# A minibinder against a Campylobacter HicB antitoxin

A phenylalanine, the second of an adjacent pair in a hydrophobic loop, marks the binding site on this HicB family antitoxin from a type II toxin-antitoxin system of Campylobacter sp. The binder is a helical protein of 64 residues. All structures and outcomes here are computed predictions, with no laboratory measurement behind them.

Target: MKDLAYYMSLPYEIKVKKLSKEEGGGFGAQMPIFEPFALFFGQGESEAEAIEDLWQAFAAHVEDALKHGDFIPEPTKPLSKNYAIAMKTNIMEQIDKEASRLGISRSALIAVGIQDYIKRNSI

Starting binder: SLKEEIERIIRRMAENGLAPLYVDMLFERVEKAPPEEYPKVFRQLEAMLEVVEARDRRRRARRQ

Co-folded model of the target and the binder:
């Protein structure tokens, strides 16, 4: 029963920056939890306008994702700990190769991939 | 090709005021994405193009 209102209520972190002239000027906003796969952004002539615009873009993203059953990451307070696992070398090599291609960490790829798998296999 | 369709959408976003920084990031994302993800990327960008176009219309209307 997670709908648009549910996701709009979650405490997503937002990054706002002033854009150089070459970058487009004004202000831009992003949600870091979606990097590097983010396809939506906010823009405005002020920080507040960029943030408001970002929430509108996020809402549209969520609506599309819900319509198609796509995974939507949620902001949790991650208790980040180091874990030791035993894994076959060839599997870890595949993970590292893909992580490198995508420009993300091994841990990030594992987390995103597993969350996506779990979501697709739930009822 | 679907990659060419995706790139066309990104260019339309640029034409409708999406900042050059974000246009560059989208092209890079497409270059890094495995081809099997292209259908999902295409669908998501179609939705985002509508958002970009609506924002452009609102900016024009606000200048009254």
């Amino acid at each position: 029963m997670k709908d648009l209102a549910y996701y709009m209520s979650l405490p997503y972190e937002i990054k706002v920056k002033k854009l150089s002239k070459e970058e487009g000027g004004g202000f831009g906003a992003q949600m870091p939890i979606f990097e590097p796969f983010a396809l939506f952004f906010g823009q405005g002539e002020s920080e507040a306008e960029a943030i408001e615009d970002l929430w509108q873009a996020f809402a549209a993203h969520v609506e599309d994702a819900l319509k198609h059953g796509d995974f939507i990451p949620e902001p949790t307070k991650p208790l980040s700990k180091n874990y030791a696992i035993a894994m076959k070398t060839n599997i870890m090599e595949q993970i590292d190769k893909e992580a490198s291609r995508l420009g993300i960490s091994r841990s990030a790829l594992i987390a995103v991939g597993i969350q996506d798998y779990i979501k697709r296999n739930s009822i | 090709s679907l990659k060419e369709e995706i790139e066309r959408i990104i260019r339309r976003m640029a034409e409708n005021g999406l900042a050059p920084l974000y246009v560059d990031m989208l092209f890079e994302r497409v270059e890094k994405a495995p081809p099997e993800e292209y259908p999902k990327v295409f669908r998501q960008l179609e939705a985002m193009l509508e958002v970009v176009e609506a924002r452009d219309r609102r900016r024009r209307a606000r200048r009254q």

That phenylalanine is target Phe41, which shares its loop with Phe37, Leu39 and Phe40. Binder helix 2 covers this loop and the neighbouring strands. Binder helix 3 runs along the target helix carrying Asp53, Ala57, Asp64 and His68. Every substitution is in the binder, and each design is made from, and compared with, the best design so far.

## Helix 2 and the following loop

M25W replaces a methionine that rests on target Phe41. Predicted binding is judged equivalent to that of the starting design. The tryptophan keeps the Phe41 contact, reaches target Glu35 and hydrogen-bonds to the backbone of target Ala38. These additions may be too exposed to contribute much, and Met25 stays.

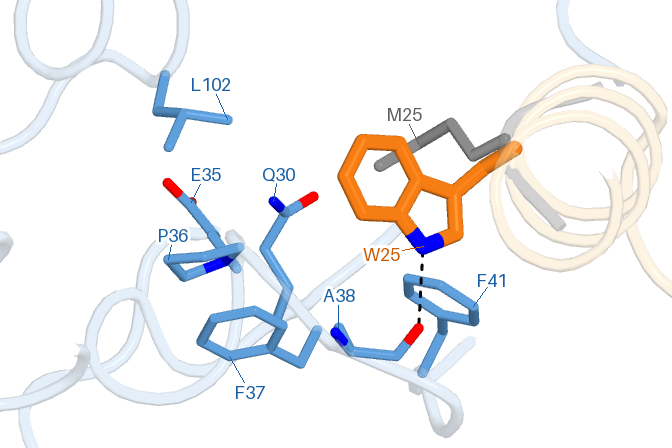
M25W near target Glu35, Ala38 and Phe41, with the old side chain in gray, the new one in orange and target residues in blue. Each close-up shows one of several predicted models, with close polar atoms joined by dashes; some don't hold up in repeat predictions, and the text doesn't count them.

P34D changes a loop proline that only grazes target Arg101. One would expect the variant to bind just as tightly. The aspartate finds no lasting partner despite the nearby positive charge, which suggests that this position lies outside the working interface. Pro34 is kept.

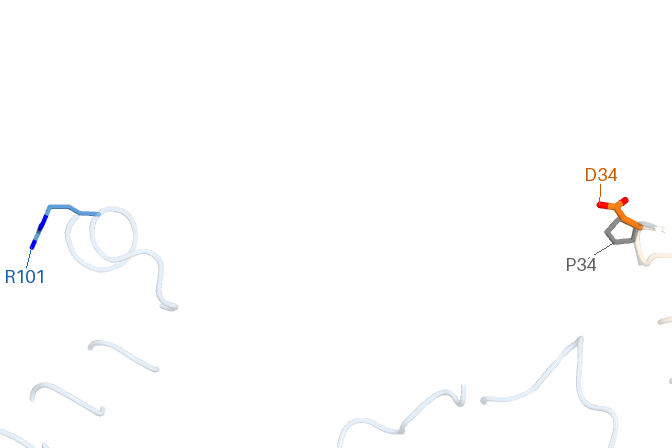
P34D beside target Arg101.

## The polar contacts of helix 3

R55P removes an arginine that hydrogen-bonds to target Gln43 and forms a salt bridge with target Asp53. In this binder, it does not alter predicted binding. The proline makes no steady target contact, and binder Arg58 loses its bond to target Gln56, while binder Arg29 gains a salt bridge with target Glu35. Such gains may offset the losses, though the tolerance of a helical proline is surprising. Arg55 stays.

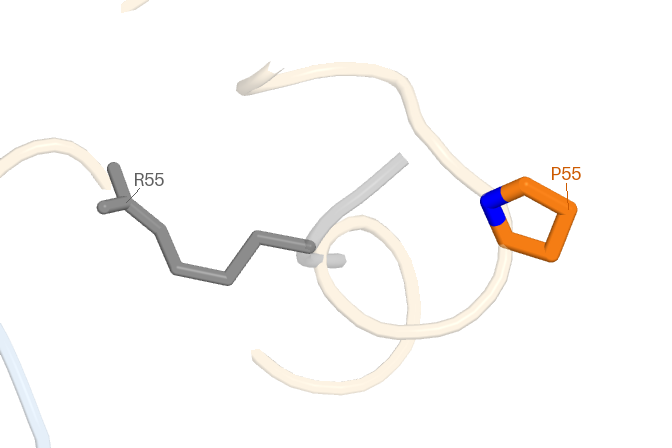
R55P, with the old binder laid onto the new pose and no target residue close enough to draw.

R43H changes an arginine that forms salt bridges with target Asp64 and Asp70 and hydrogen-bonds to target His68. On evaluation, the substitution helps predicted binding. The histidine lies against Asp64 and His68 and hydrogen-bonds to both, and binder Val41 now meets target Leu39. A compact ring may fit here better than a long, flexible cation, even at the cost of salt bridges. This becomes the best design so far.

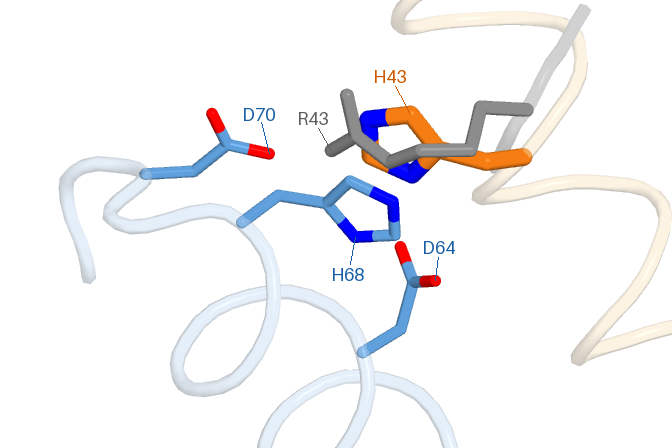
R43H among target Asp64, His68 and Asp70.

## Helix 2 and the preceding loop

L26P replaces a leucine that bridges target Leu39 and Phe41. When it is introduced, predicted binding is weakened. The proline reaches Leu39 but not Phe41, and a new salt bridge from binder Arg59 to target Glu49 does not compensate. Lost hydrophobic cover is the likely cause, perhaps with strain in the helix. Leu26 stays.

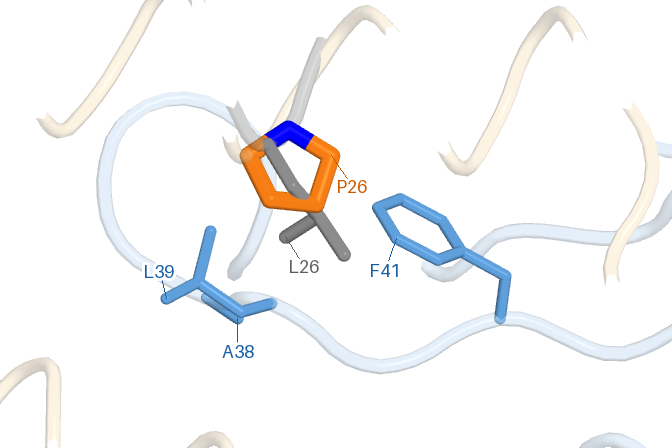
L26P near target Ala38, Leu39 and Phe41.

R29Q changes an arginine lying against target Phe37 and Leu39. With it, the modelled association seems to hold. The glutamine keeps Phe37, gives up Leu39 and hydrogen-bonds to the backbone of target Ala38. The positive charge appears dispensable, but the substitution is not adopted.

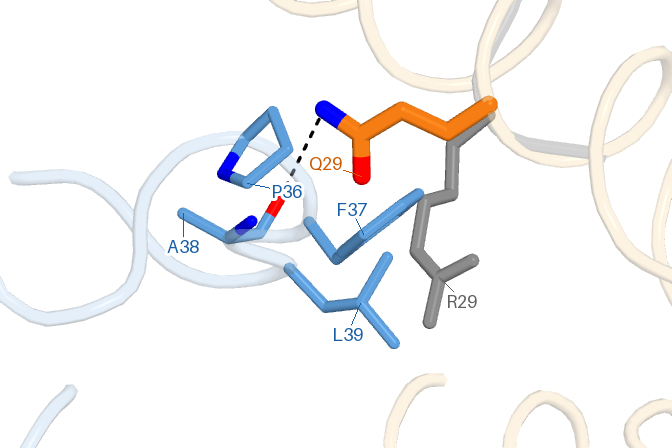
R29Q near target Phe37, Ala38 and Leu39, with the old binder laid onto the new pose.

A19K/M25Q changes an alanine whose backbone bonds to target Gln43, along with the methionine on target Phe41. Against the best design so far, its predicted binding is judged equivalent. Lys19 keeps the backbone bond, adds hydrogen bonds to the backbone of target Gly24 and Gly25, and forms a salt bridge with target Glu45. Gln25 only brushes Phe41. A gain and a loss may cancel, or both may be negligible. Neither substitution is kept.

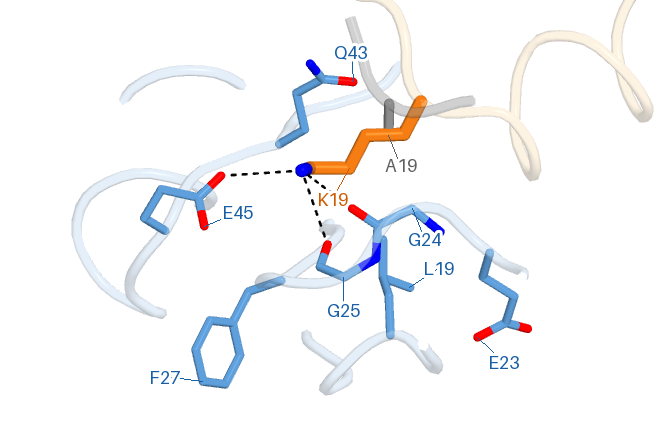
A19K near target Gly24, Gly25, Gln43 and Glu45.

L26K puts a charged side chain in place of the leucine spanning target Leu39 and Phe41. One would expect this variant to bind more weakly. The lysine hydrogen-bonds to the Leu39 backbone but loses the nonpolar contacts, and binder Arg29 leaves target Phe37. As with proline, poorer cover of the hydrophobic loop is the probable reason. Leu26 again stays.

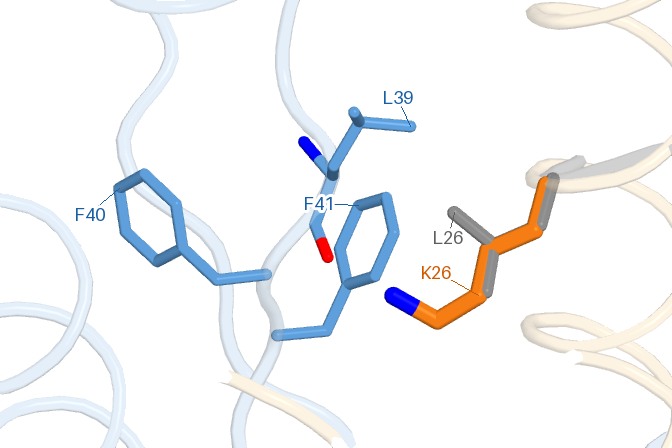
L26K near target Leu39, Phe40 and Phe41, with the old binder laid onto the new pose.

M25V shortens the side chain that rests on target Phe41. In this binder, it leaves predicted binding unaltered. Valine still reaches the ring, and binder Arg29 picks up target Ala38. Position 25 thus appears indifferent to size, and the methionine remains.

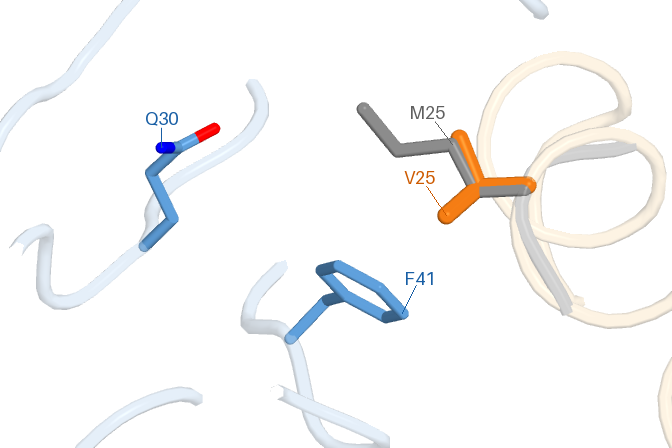
M25V beside target Gln30 and Phe41.

P20D replaces the proline at the start of helix 2, which touches target Glu23 and Gly24. Evaluation finds that it neither helps nor hurts predicted binding. The aspartate trades those contacts for a hydrogen bond between its backbone and that of Glu23, an interaction that presumably needs no particular side chain. Pro20 is kept.

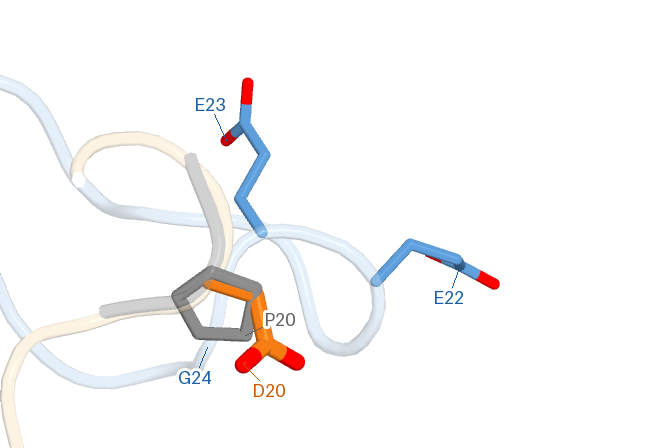
P20D near target Glu22, Glu23 and Gly24.

## Both helices at the hydrophobic loop

R29V/Q44T replaces the arginine on target Phe37 and Leu39 and a glutamine that also touches Leu39. When the pair is introduced, predicted binding is improved. Val29 and Thr44 keep the same partners, while binder Val41 loses Leu39, so the contacts alone do not explain the gain. Short, branched side chains may suit this nonpolar surface better than long polar ones, but neither substitution can be credited separately. Both are carried forward.

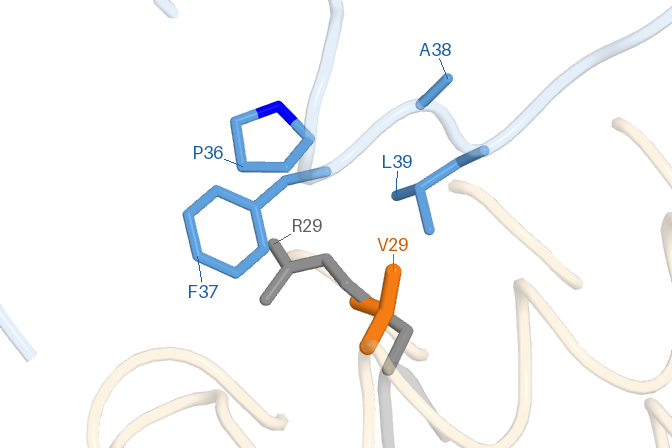
R29V near target Phe37, Ala38 and Leu39.

Y22S/T44I changes the threonine on target Leu39 and a tyrosine that lies across target Gly28, Phe41 and Gln43 and hydrogen-bonds to the backbone of target Ala29. With these substitutions, the modelled association seems to deteriorate sharply. The binder can no longer be placed reliably, so new contacts cannot be assigned. Serine is probably too small to fill the space over the glycine, although Ile44 may share the responsibility. Neither is kept.

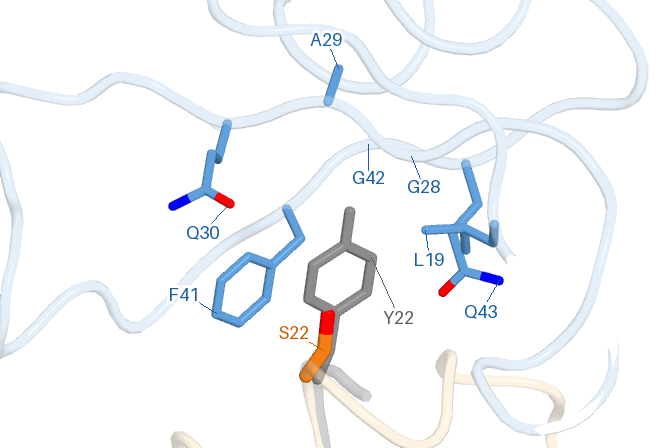
Y22S near target Gly28, Ala29, Phe41 and Gln43, with the variant laid onto the earlier design's pose.

M25V/V29Y changes the methionine on target Phe41 and the valine on target Phe37 and Leu39. Compared with the best design so far, its predicted binding is judged worse. Both new residues keep the old partners, leaving no clear explanation in the contacts. Because M25V alone is neutral in an earlier design, suspicion falls on Tyr29, whose rigid ring may fit poorly. The pair is dropped.

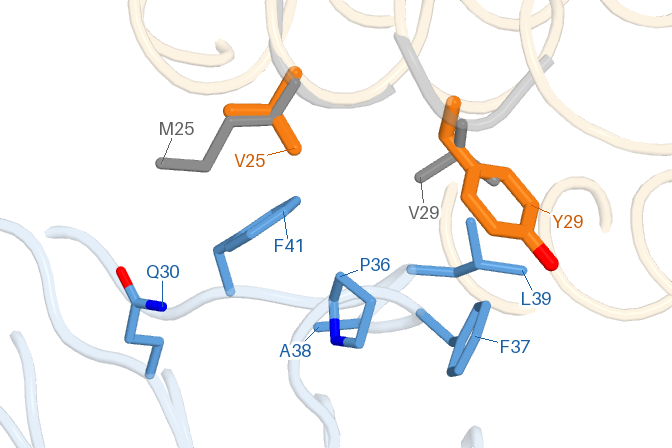
V29Y and M25V near target Phe37, Leu39 and Phe41.

## The middle of helix 3

H43K replaces the histidine, which at this stage hydrogen-bonds to target Asp64, His68 and Asp70. One would expect the variant to bind more weakly. The lysine touches His68 but makes none of those bonds. Together with the arginine comparison, this suggests that hydrogen-bond geometry matters more here than positive charge. His43 stays.

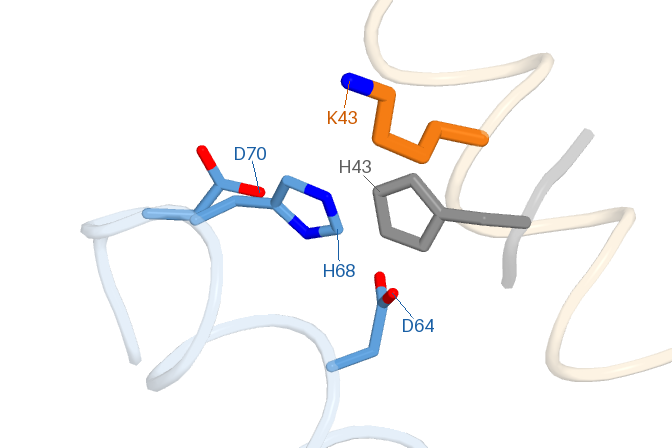
H43K among target Asp64, His68 and Asp70.

M48Y changes a methionine nestled against target Phe40, Ala60 and His61. In this binder, it boosts predicted binding. The tyrosine contacts target Phe40, Phe41 and Ala57 and hydrogen-bonds to the Phe41 backbone. Binder Val41 regains target Leu39, while binder Tyr22 and Arg55 lose some contact around target Gln43 and Asp53. An aromatic ring tethered by its hydroxyl plausibly outweighs these losses. This becomes the best design so far.

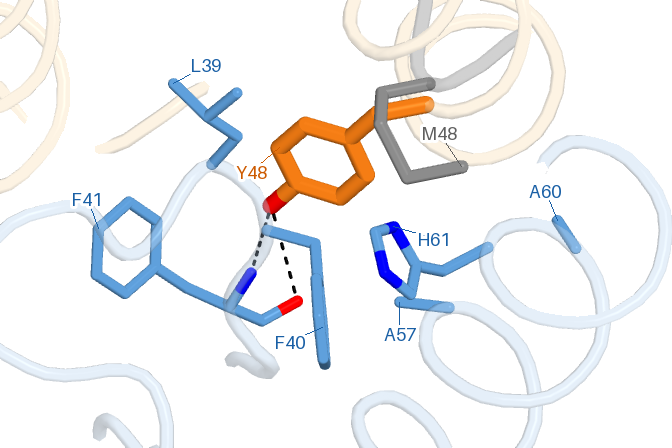
M48Y near target Phe40, Phe41, Ala57, Ala60 and His61.

A47L enlarges an alanine that sits against target Asp64. On evaluation, it hurts predicted binding. The leucine still touches Asp64, but binder His43 loses target His68 and Asp70, and binder Lys40 comes close to the like-charged target Lys119. Renewed contacts with target Gln43 do not make up for this. The longer side chain probably shifts helix 3, and Ala47 stays.

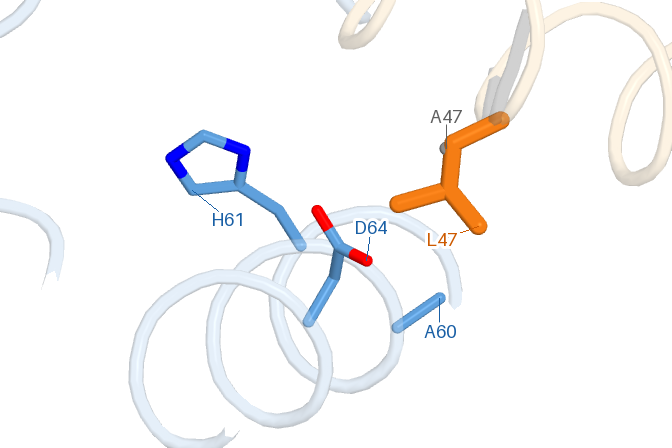
A47L near target Ala60, His61 and Asp64, with the old binder laid onto the new pose.

## The start of helix 2 and the face of helix 3

L21R replaces a leucine that touches target Glu23 and shares a backbone hydrogen bond with it. When it is introduced, predicted binding is left essentially unchanged. The arginine keeps both interactions and adds a salt bridge to Glu23, but it also approaches target Lys17. Attraction and repulsion may cancel, and Leu21 is kept.

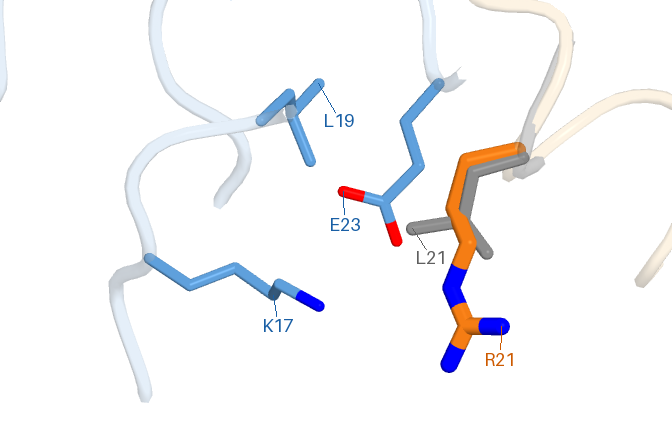
L21R near target Lys17, Leu19 and Glu23.

Y22N/R55H changes the tyrosine over target Gly28, Ala29 and Phe41, and the arginine that touches target Gln43 and pairs with Asp53. With this pair, the modelled association seems to deteriorate severely. No dependable binding arrangement emerges. Position 55 tolerates even proline in the starting design, so loss of Tyr22 is the likelier cause, though it is never tested alone. Neither substitution is kept.

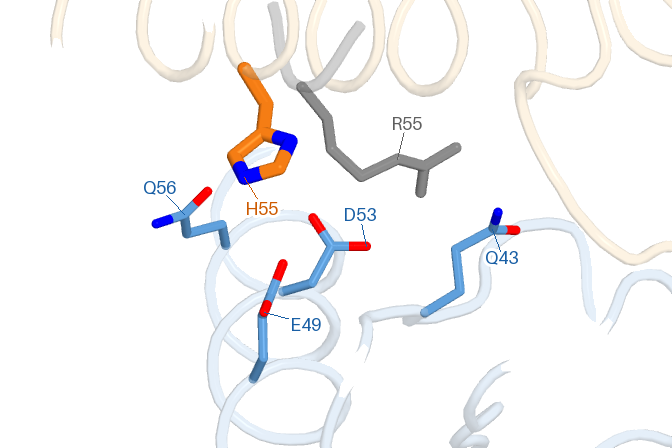
R55H near target Gln43, Glu49, Asp53 and Gln56, with the variant laid onto the earlier design's pose.

P20K/A47V changes the proline on target Glu23 and Gly24 and the alanine on target Asp64. Against the best design so far, its predicted binding is judged equivalent. Lys20 makes only a backbone bond to Glu23. Val47 adds target Ala60, while binder His43 loses part of its hold on target Asp64 and His68, and binder Arg58 lets go of target Gln56. Valine may be near the size limit here, unless Lys20 masks a cost. The pair is not adopted.

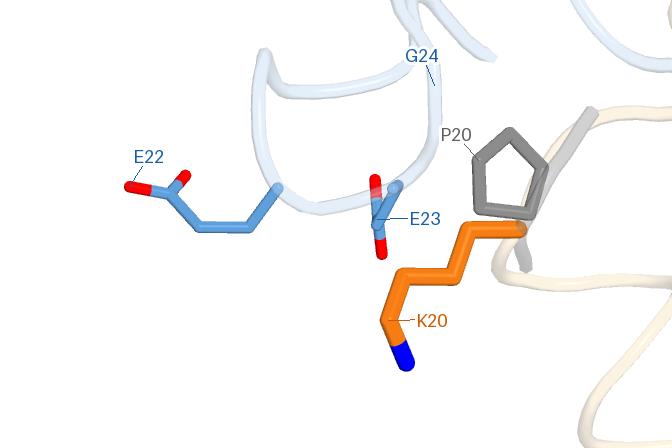
P20K near target Glu22, Glu23 and Gly24.

## The complete interface

The best design overall carries R29V/R43H/Q44T/M48Y. It is predicted to bind far better than the starting design, with a confidently modelled interface.

Final binder: SLKEEIERIIRRMAENGLAPLYVDMLFEVVEKAPPEEYPKVFHTLEAYLEVVEARDRRRRARRQ

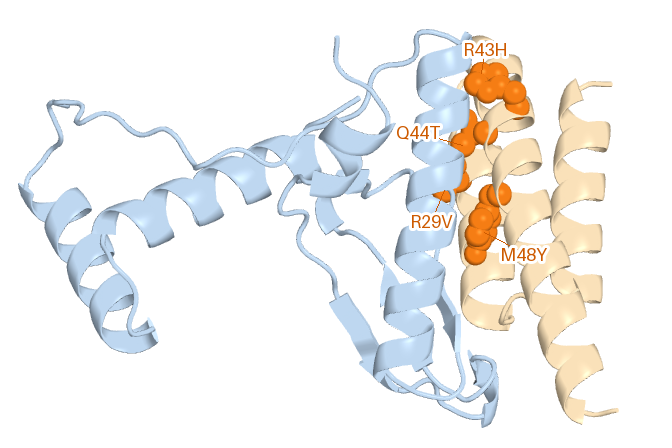
The final complex, with the target in pale blue, the binder in pale orange and the side chains that differ from the start as orange spheres.

## What the target wants from a binder

The predictions favor close cover of the target's hydrophobic loop, from Phe37 to Phe41. Binder position 26 suits a leucine spanning target Leu39 and Phe41, and position 48 a tyrosine that meets the paired phenylalanines and bonds to their backbone. Tyr22 appears to be an anchor over target Gly28, although the evidence comes from double substitutions. Compact valine and threonine are favored as a pair at positions 29 and 44.

At target Asp64, His68 and Asp70, the predictions favor histidine at binder position 43 over arginine or lysine, with a small neighbour at position 47. They argue against proline or lysine at 26, leucine at 47, and probably tyrosine at 29 or a small polar residue at 22. Binder positions 19, 20, 21, 25 and 34 tolerate the substitutions tried, as does 55 when changed alone, and extra salt bridges at the rim bring no predicted gain.